Antibody Fv variants against bacterial thioredoxin

Target, bacterial thioredoxin: MAIEVTNDSFQETLGANDLVLVDFWAPWCGPCKAMLPRLEELSTKVEGKAVVAKCNVDESPAPAQQYGVRSIPTLILFKKGQAVEQWVGVQEVATLEEKILSHSA

Starting Fv, with the heavy and light chains each numbered sequentially: VH: EVQLQESGPSLVKPSQTLSLTCSVTGDSFTRVYWNWIRKFPGNKLEYMGYIYRKEYIYYNPSLESRISITRDTSKNQYYLQLNSVTTEDTATYFCARESYEDGMGYWGQGTTLTVSS VL: QAVVTQESALTTSPGETVTLTCRSSTGAVTTLHHANWVQEKPDHLFTGLIGGTSIRIPGVPARFSGSLIGDKAALTITGAQTEDEAIYFCALQYNHNYVFGGGTKLTVL

Modelled complex:
């Protein structure tokens, strides 16, 4: 299950988990909506290895501002709180899973 | 449709403050970046900064001590102030709308500023 | 500061495919640079074409496309038209900043 992260919970989530994938999205963004079911599938496949999260840029703009996100959907993989991978646009589950697993060792 | 229009003086003396207004129609200020860009003689463009919502503002470090970007949502306008201008600030100034969806799609017509004694 | 480099001029003919490139002095251009392509026509008429490397701005003709080719961002015009004669700028994002290239003057003969 992909979790919601907010202005208040973003840093706590990064600090509590070794690997966190964050999808920056908005409800009015069509391509972002295409990613939502893919995030749920990914969350199941990487359970126990990474946290899959989503951040609504309208409701919680601070994380997007912190990381200079100017286009959505944007996905950032954080390892121990540091951005290690980034993608812009709709992504395939297999692509994301492969990168998550490569960082989980 | 979204339209942007710059307004302000065409001539300013060195050491004065430049103040420009961008008037916006056909959009709201809630989810877009409102940018200022300038074009120097010789086709060089310089990104000056943005305001996003009311609380997120960025200034190009090259201008940091001299620039201010503000907005008035009730007038659907945003503003550029540039202090202590020199002849090197002579340029055409543009406001531009940038969205998460599609980038800097809409630009104003530009307003040319000359800084001269 | 980063320097963004474009061809100064290119010439093409109606119906031809032409590709303009945008290079970063800091290394390969990636999707992290959120490349924007804008067109300038006479009298300072700027129109955004592409944002986020490859996302065509609504209303922009389908003949315009953005991509990464090798280490560069690219704007491809498939089937150039005489009205495409213009100066094309790219902008690359570095953190919160954009750095513009010097512009490519495209001539369509």
């Amino acid at each position: 299950m992909a979790i919601e992260v907010t202005n208040d919970s973003f840093q706590e989530t990064l600090g509590a988990n070794d690997l966190v994938l964050v999808d920056f999205w908005a409800p009015w963004c069509g391509p972002c909506k295409a990613m939502l079911p893919r995030l749920e599938e990914l969350s199941t496949k990487v359970e126990g290895k990474a946290v899959v999260a989503k951040c609504n840029v309208d409701e919680s703009p601070a994380p997007a501002q912190q990381y200079g996100v100017r286009s959505i959907p944007t996905l950032i993989l954080f390892k121990k709180g540091q951005a290690v991978e980034q993608w812009v646009g709709v992504q395939e589950v297999a692509t994301l899973e492969e990168k998550i697993l490569s960082h989980s060792a | 449709e979204v339209q942007l229009q710059e307004s302000g003086p065409s001539l300013v003396k060195p050491s004065q403050t430049l103040s420009l207004t961008c008037s916006v129609t056909g959009d709201s200020f809630t989810r877009v970046y409102w940018n200022w860009i300038r074009k120097f003689p010789g086709n060089k463009l310089e990104y000056m900064g943005y305001i996003y919502r009311k609380e997120y503002i960025y200034y190009n470090p090259s201008l940091e001590s001299r620039i201010s970007i503000t907005r008035d949502t009730s007038k659907n306008q945003y503003y550029l102030q540039l202090n202590s201008v020199t002849t090197e600030d002579t340029a055409t100034y543009f406001c531009a709308r940038e969205s998460y969806e599609d980038g800097m799609g809409y630009w104003g017509q530009g307003t040319t500023l000359t800084v001269s004694s | 500061q980063a320097v963004v480099t474009q061809e100064s001029a290119l010439t093409t003919s109606p119906g031809e495919t032409v590709t303009l490139t945008c290079r970063s002095s800091t290394g390969a251009v990636t999707t992290l640079h959120h490349a924007n392509w804008v067109q300038e026509k006479p009298d300072h008429l700027f129109t955004g074409l592409i944002g986020g490397t490859s996302i065509r701005i609504p209303g922009v003709p389908a003949r315009f496309s953005g991509s990464l080719i090798g280490d560069k961002a690219a704007l491809t015009i498939t089937g150039a038209q005489t009205e495409d004669e213009a100066i094309y700028f790219c902008a690359l994002q570095y953190n919160h900043n954009y750095v513009f290239g010097g512009g490519t003057k495209l001539t369509v003969l």

Every structure and binding outcome described here is a computational prediction, not a measurement.

Variant 1. Heavy Y56→F, in CDR-H2, leaves predicted binding essentially unchanged. Phenylalanine rests against target P61, A62 and Q65 just as tyrosine does, which suggests that the ring, rather than its hydroxyl, matters on this helix. Light T31 and H34 pick up hydrogen bonds to target Q86, with no net benefit. The starting design remains the current lead.

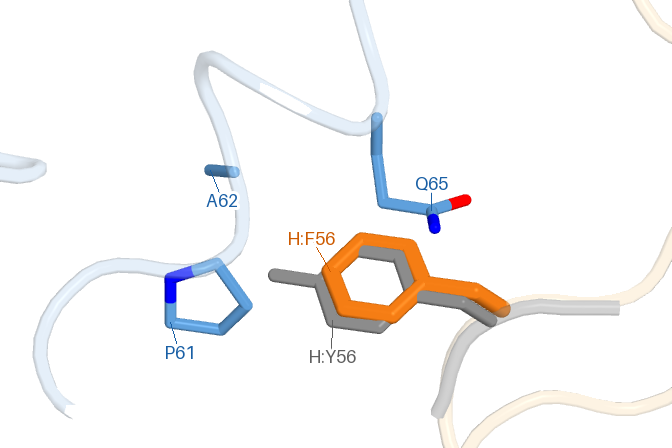
Heavy Y56→F beside target P61, A62 and Q65, with the old side chain in gray, the new one in orange and target residues in blue. The close-ups each come from a single predicted structure, whose polar contacts are dashed; the text follows the consensus of the predictions, so the two can differ.

Variant 2. Heavy Y52→K, in CDR-H2, is computed to be strongly unfavorable. Tyrosine packs against target Q65, whereas lysine finds no stable partner. Two other hydrogen bonds also disappear, from heavy Y33 to target Q65 and from heavy R53 to the target D58 backbone. The ring may therefore brace its neighbors in a way that a flexible, charged side chain cannot. The swap is dropped.

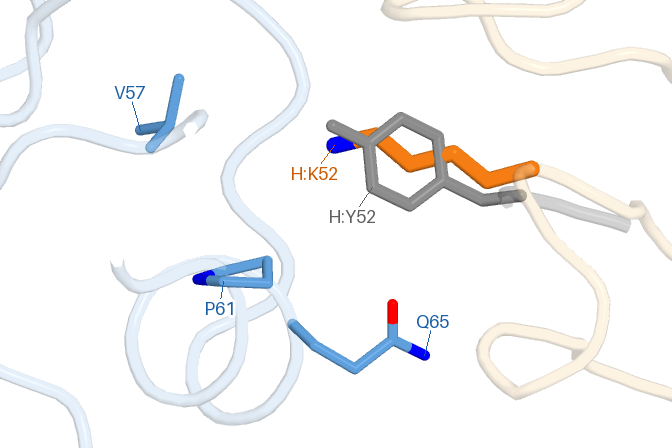
Heavy Y52→K with target V57, P61 and Q65.

Variant 3. Heavy Y50→W in CDR-H2 and light H96→T in CDR-L3 together make little difference in silico. Tryptophan lies against target Q65 but gives up tyrosine's hydrogen bond to it and the packing on target R70. Threonine only grazes these residues, where histidine hydrogen-bonds to both, and heavy Y47 loses its bond to R70. New contacts may compensate, including heavy Y52 against target P61 and a hydrogen bond from heavy Y56 to target N7. Neither swap is kept.

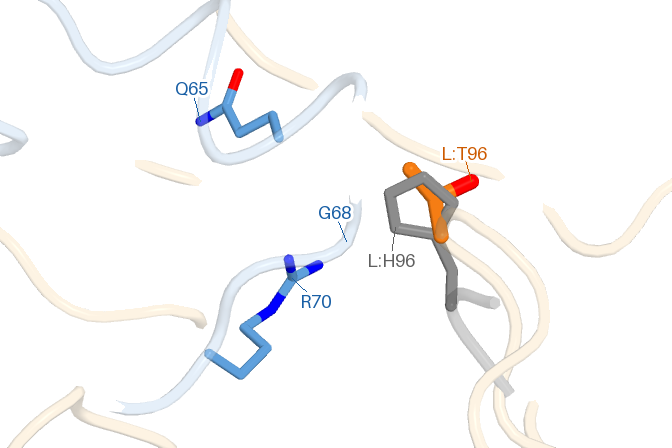
Light H96→T with target Q65, G68 and R70.

Variant 4. Heavy Y100→H in CDR-H3, paired with light L32→F in CDR-L1, is predicted to weaken binding. Heavy Y100 nestles among target W28, V57 and the V69–I72 loop, with its backbone bonded to target S71. The smaller, more polar histidine loses V69 and S71 and bonds instead to the backbone of target R70 and I72. Light F32 extends the leucine's contact with target Q86 across A83–E85. A poorer fit at heavy 100 is a plausible cause, but the two effects cannot be separated. Both swaps are discarded.

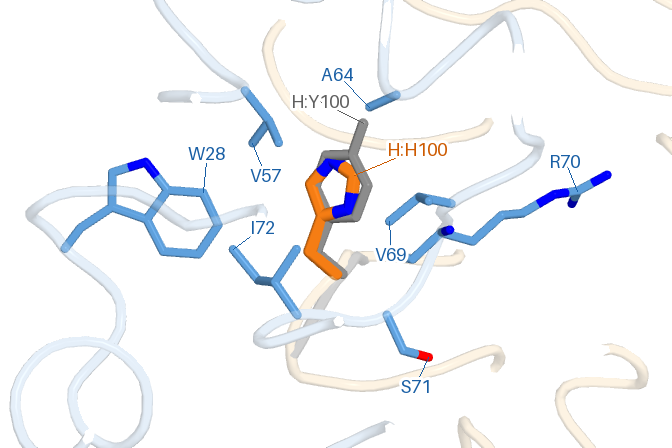
Heavy Y100→H with target W28, V57 and V69–I72.

Variant 5. With heavy Y56→N and heavy Y100→Q, predicted binding is sharply reduced. No reliable docking arrangement emerges, so the new contacts cannot be read. One tyrosine covers target P61, A62 and Q65, and the other the largely nonpolar patch around target W28, V57 and I72. Polar amides probably replace these broad surfaces poorly, although the share due to each is unknown. The current lead stands.

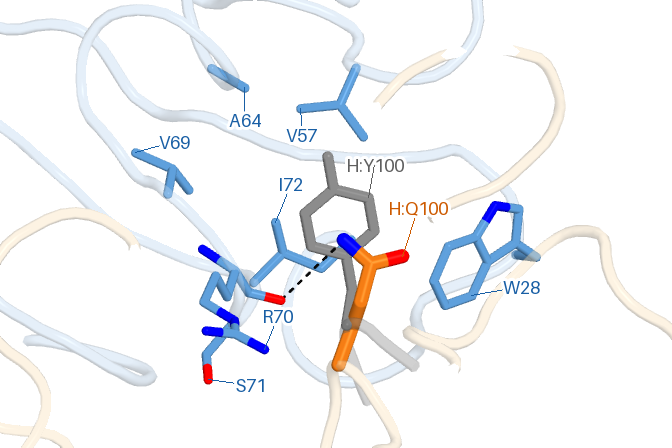
Heavy Y100→Q with target W28, V57 and V69–I72.

Variant 6. The combination of heavy N35→W in CDR-H1 and heavy Y100→N underperforms badly in silico. Again the complex cannot be modelled with confidence. Heavy N35 only brushes target R70, and a bulky tryptophan might crowd that region, while asparagine at heavy 100 removes the ring beside target W28 and I72. Either change could be responsible, and neither is carried forward.

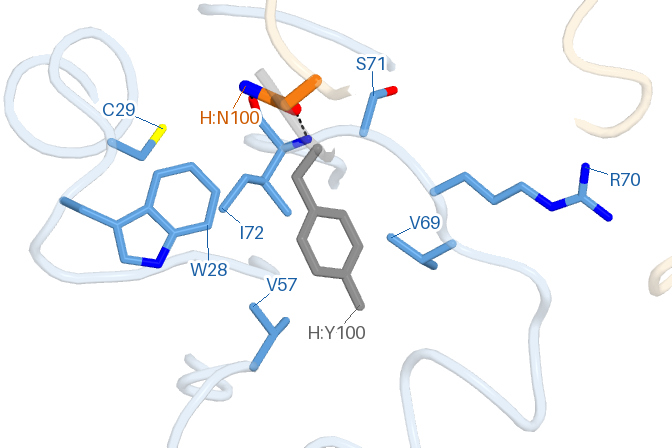
Heavy Y100→N with target W28, V57 and V69–I72.

Variant 7. Light H96→K, in CDR-L3, is predicted to strengthen binding. Lysine preserves the hydrogen bond to the target Q65 backbone and the bond from its own backbone to target R70, while histidine's packing on Q65 is lost. A flexible amine is a good partner for a backbone carbonyl, but no new contact appears that would explain the gain. This variant becomes the current lead.

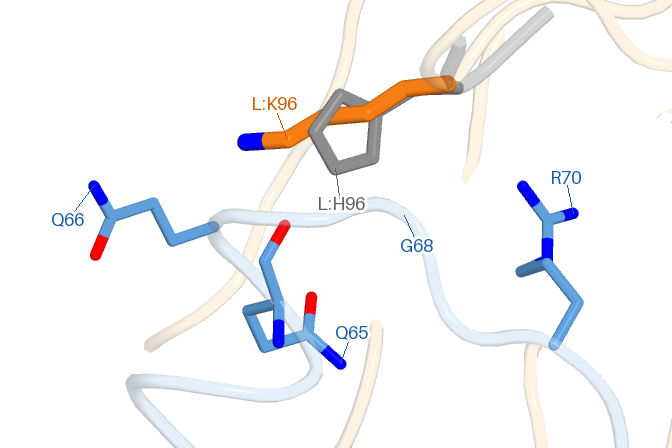
Light H96→K with target Q65, Q66, G68 and R70.

Variant 8. Heavy E98→R, in CDR-H3, is expected to hurt severely. Glutamate forms a salt bridge with target R70, and with arginine in its place the Fv has no trustworthy bound position. The likely reason is that an attraction becomes a repulsion, with a longer, positive side chain facing the target arginine around which much of the interface gathers. Heavy E98 stays.

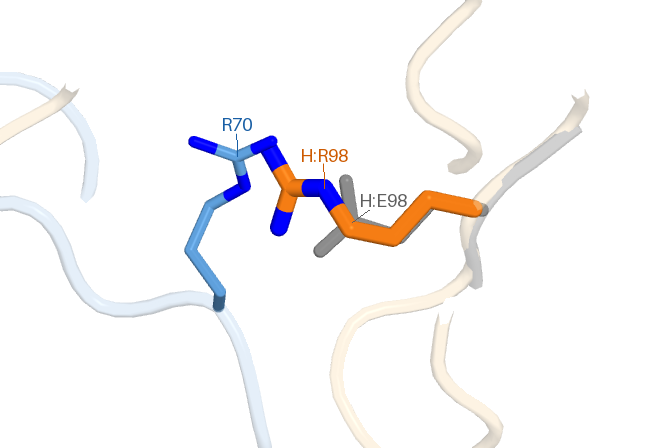
Heavy E98→R with target R70, the variant superimposed on the earlier design's pose.

Variant 9. Heavy Y56→F, now in the presence of light K96, is computed to be neutral. The ring again covers target P61, A62 and Q65. Added packing of heavy R31 on target D58 and of light H34 on target S71 brings no clear advantage. The hydroxyl looks dispensable in both backgrounds, and the current lead keeps its tyrosine.

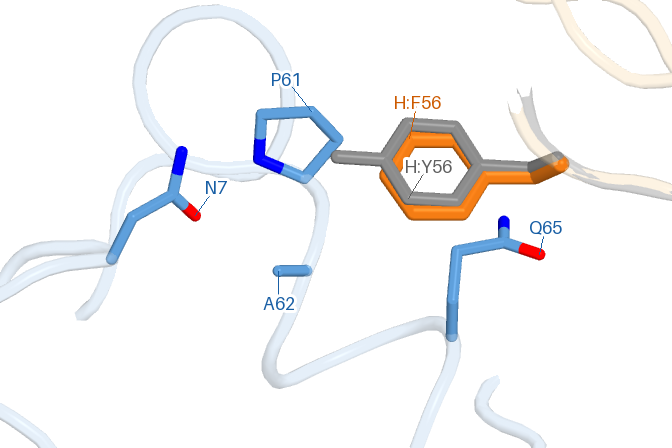
Heavy Y56→F with target N7, P61, A62 and Q65.

Variant 10. With heavy Y33→F in CDR-H1 and light I55→N in CDR-L2, predicted binding is improved. Phenylalanine stays against target R70 but gives up tyrosine's contacts with target Q65 and its hydrogen bond to the target V69 backbone. Neither residue at light 55 touches the target consistently, while light H34 gains packing on target R70 and S71. The Fv may settle more closely on this loop, but the contacts do not show which swap helps. Both enter the current lead.

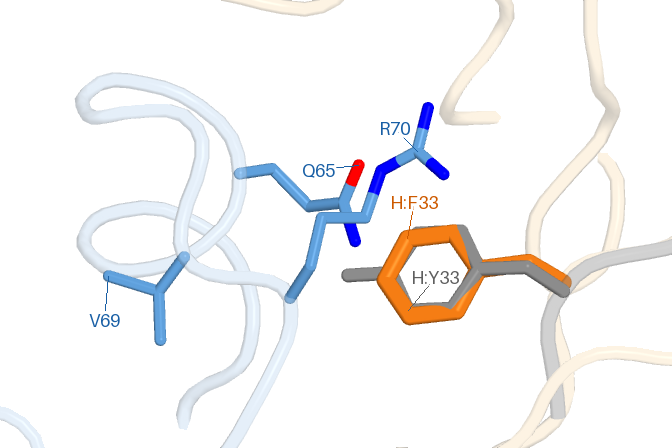
Heavy Y33→F with target Q65, V69 and R70.

Variant 11. Light H34→Y in CDR-L1, together with light I57→V in CDR-L2, outperforms the current lead in silico. Histidine packs on target R70 and S71 and hydrogen-bonds to S71. The longer tyrosine keeps that packing, adds target V69 and V88, and hydrogen-bonds to target T74 instead. Light N55 and the heavy Y100 backbone now bond to S71, and heavy Y50 gains packing on target Q65 as heavy R53 leaves target P61. Light 57 makes no lasting contact before or after, so tyrosine's reach is the likelier explanation, though it is not tested alone. Both swaps are carried forward.

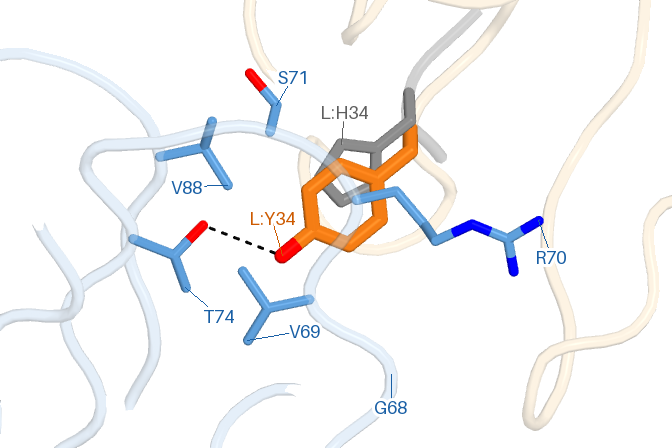
Light H34→Y with target G68–S71, T74 and V88.

Variant 12. Heavy Y56→V plus light T31→S, in CDR-L1, is computed to be unfavorable. Valine reaches target Q65 but no longer covers P61 or A62, whereas serine keeps threonine's contact with target V88. Light K96 also loses its bond to the target Q65 backbone, though heavy Y52 gains contact with P61. Since phenylalanine is tolerated at heavy 56, the missing ring is a reasonable suspect, without ruling out the serine. The pair is set aside.

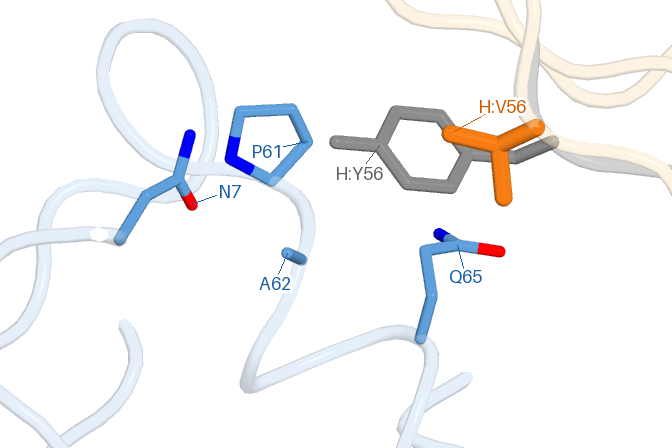
Heavy Y56→V with target N7, P61, A62 and Q65.

Variant 13. After light Q93→S, in CDR-L3, predicted binding is about the same. Glutamine hydrogen-bonds to the target G68 backbone and to target R70, and packs on R70, which the short serine scarcely reaches. Light N55 loses its bond to target S71, heavy R31 shifts from target W28 to D58, and heavy R53 regains target P61. The glutamine's bonds apparently add little net value, or are offset by these shifts. The current lead retains Q93.

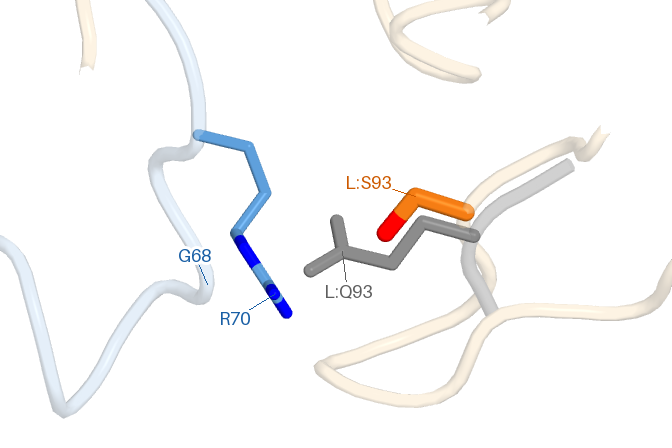
Light Q93→S with target G68 and R70.

Variant 14. Heavy R31→D and heavy F33→V, both in CDR-H1, are predicted to weaken binding greatly. No dependable model of the complex results. In the current lead, heavy R31 lies against target W28 and heavy F33 against target R70, both arginine–aromatic pairings that two short side chains would struggle to replace. Aspartate may also be repelled by nearby target D58. The causes cannot be separated, and neither swap is kept.

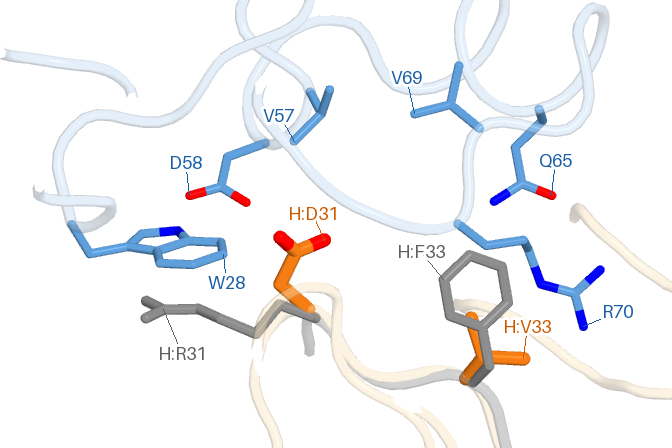
Heavy R31→D and F33→V with target W28, D58, Q65 and R70, the variant superimposed on the earlier design's pose.

Variant 15. Heavy Y52→L with heavy E98→Q is expected to hurt. Leucine maintains the contact with target Q65. Glutamine still packs on and hydrogen-bonds to target R70, but the salt bridge is gone, and a new one between heavy R31 and target D58 does not make up the difference. Together with variant 8, this suggests that R70 prefers a negative partner, although losing the heavy 52 ring may contribute. The current lead is unchanged.

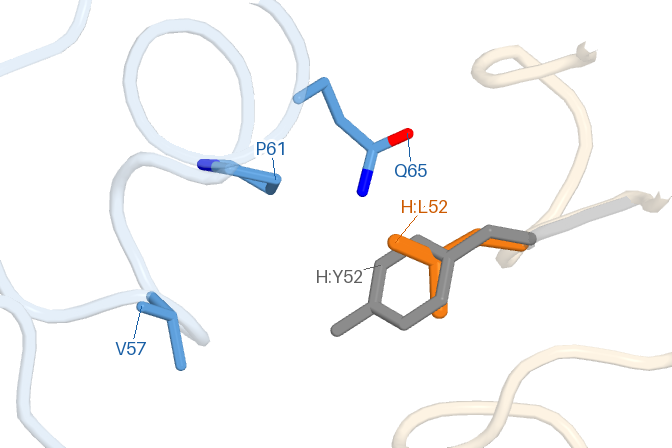
Heavy Y52→L with target V57, P61 and Q65.

Variant 16. Light L32→R, in CDR-L1, is expected neither to help nor to hurt. Arginine packs against target Q86 as leucine does, and light Y34 adds a hydrogen bond to the same residue. Tolerance of both a hydrophobic and a charged side chain suggests a permissive spot at the edge of the interface. Leucine stays.

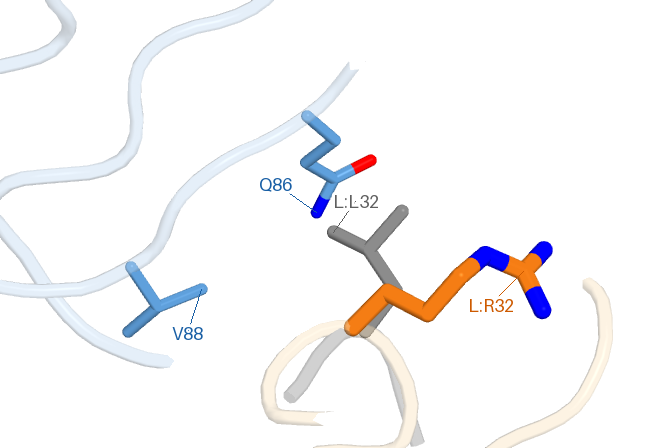
Light L32→R with target Q86 and V88.

Variant 17. Heavy Y52→M combined with heavy Y100→W underperforms in silico. Tryptophan covers the same target residues as tyrosine, though its backbone bonds to target I72 instead of S71. Methionine has no consistent target contact, heavy Y50 loses its packing on target Q65, and light N55 and K96 lose their bonds to target S71 and Q65. New hydrogen bonds from heavy Y56 to target N7 and heavy I57 to target Q65 do not compensate. The loosening around Q65 recalls variant 2, but tryptophan's bulk could also matter. Both swaps are dropped.

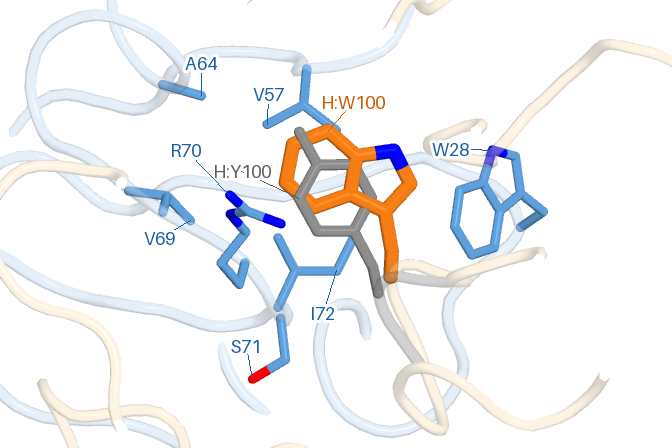
Heavy Y100→W with target W28, V57 and V69–I72.

Variant 18. For heavy Y100→S with light Y98→V, in CDR-L3, predicted binding is much reduced. Serine hydrogen-bonds to target S71 and the target I72 backbone but abandons the packing on target W28, V57, V69, R70 and I72. Valine hardly meets target R70, against which light Y98 rests. Heavy Y50 and Y52 lose packing on target Q65, and heavy E101 on target W28. Extra hydrogen bonds seem a poor exchange for the two rings, and the pair is rejected.

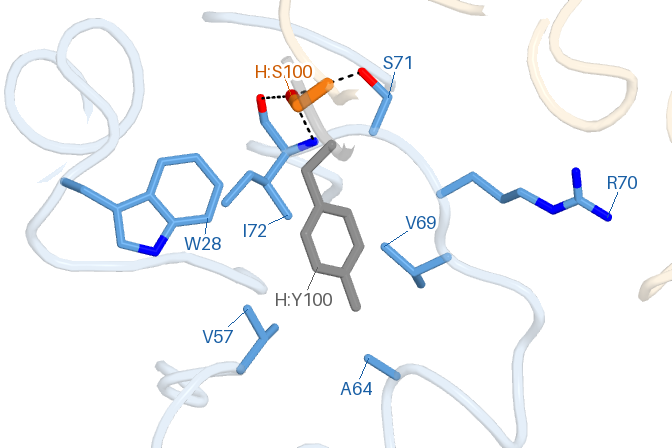
Heavy Y100→S with target W28, V57 and V69–I72.

The best design overall is variant 11, which carries heavy Y33→F and light H34→Y, I55→N, I57→V and H96→K. It has a confidently modelled interface and is predicted to bind far better than the starting Fv.

Final sequences: VH: EVQLQESGPSLVKPSQTLSLTCSVTGDSFTRVFWNWIRKFPGNKLEYMGYIYRKEYIYYNPSLESRISITRDTSKNQYYLQLNSVTTEDTATYFCARESYEDGMGYWGQGTTLTVSS VL: QAVVTQESALTTSPGETVTLTCRSSTGAVTTLHYANWVQEKPDHLFTGLIGGTSNRVPGVPARFSGSLIGDKAALTITGAQTEDEAIYFCALQYNKNYVFGGGTKLTVL

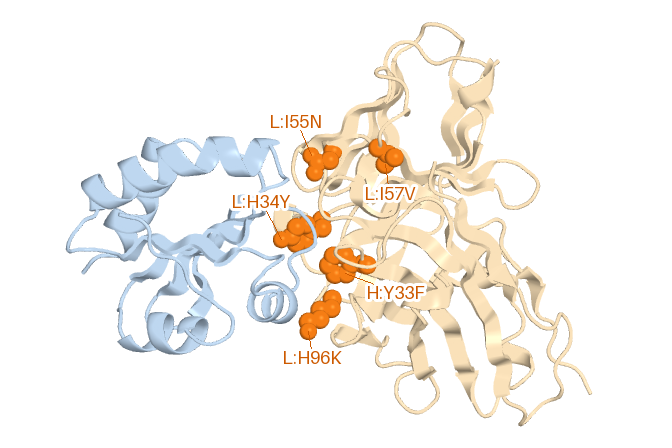
The whole final complex, with the target in pale blue, the Fv in pale orange and side chains that differ from the start as orange spheres.

The predictions favor a binder built around target R70, with a negative charge at heavy 98 and aromatic rings alongside, here heavy F33, heavy Y50 and light Y98. They also favor tyrosine at heavy 100, spanning target W28, V57 and V69–I72. Every variant that replaces it fares worse, although each carries a second swap. Along the target P61–Q65 helix, the preference is for tyrosine at heavy 52 and either tyrosine or phenylalanine at heavy 56.

On the light chain, lysine at 96 is favored, bonding to the target Q65 backbone and, in the final model, resting on target Q66. Tyrosine at 34, reaching target T74 and V88, and asparagine at 55, bonding to target S71, each arrive in a favorable pair of swaps. Light 32 tolerates arginine and light 93 tolerates serine.

The predictions argue against a positive charge at heavy 98, lysine at heavy 52, shortening heavy 31 and 33 together, and trading the interface rings for small or polar side chains. Additional hydrogen bonds alone are no dependable sign of better predicted binding; this target appears to want broad aromatic coverage and a negative partner for R70.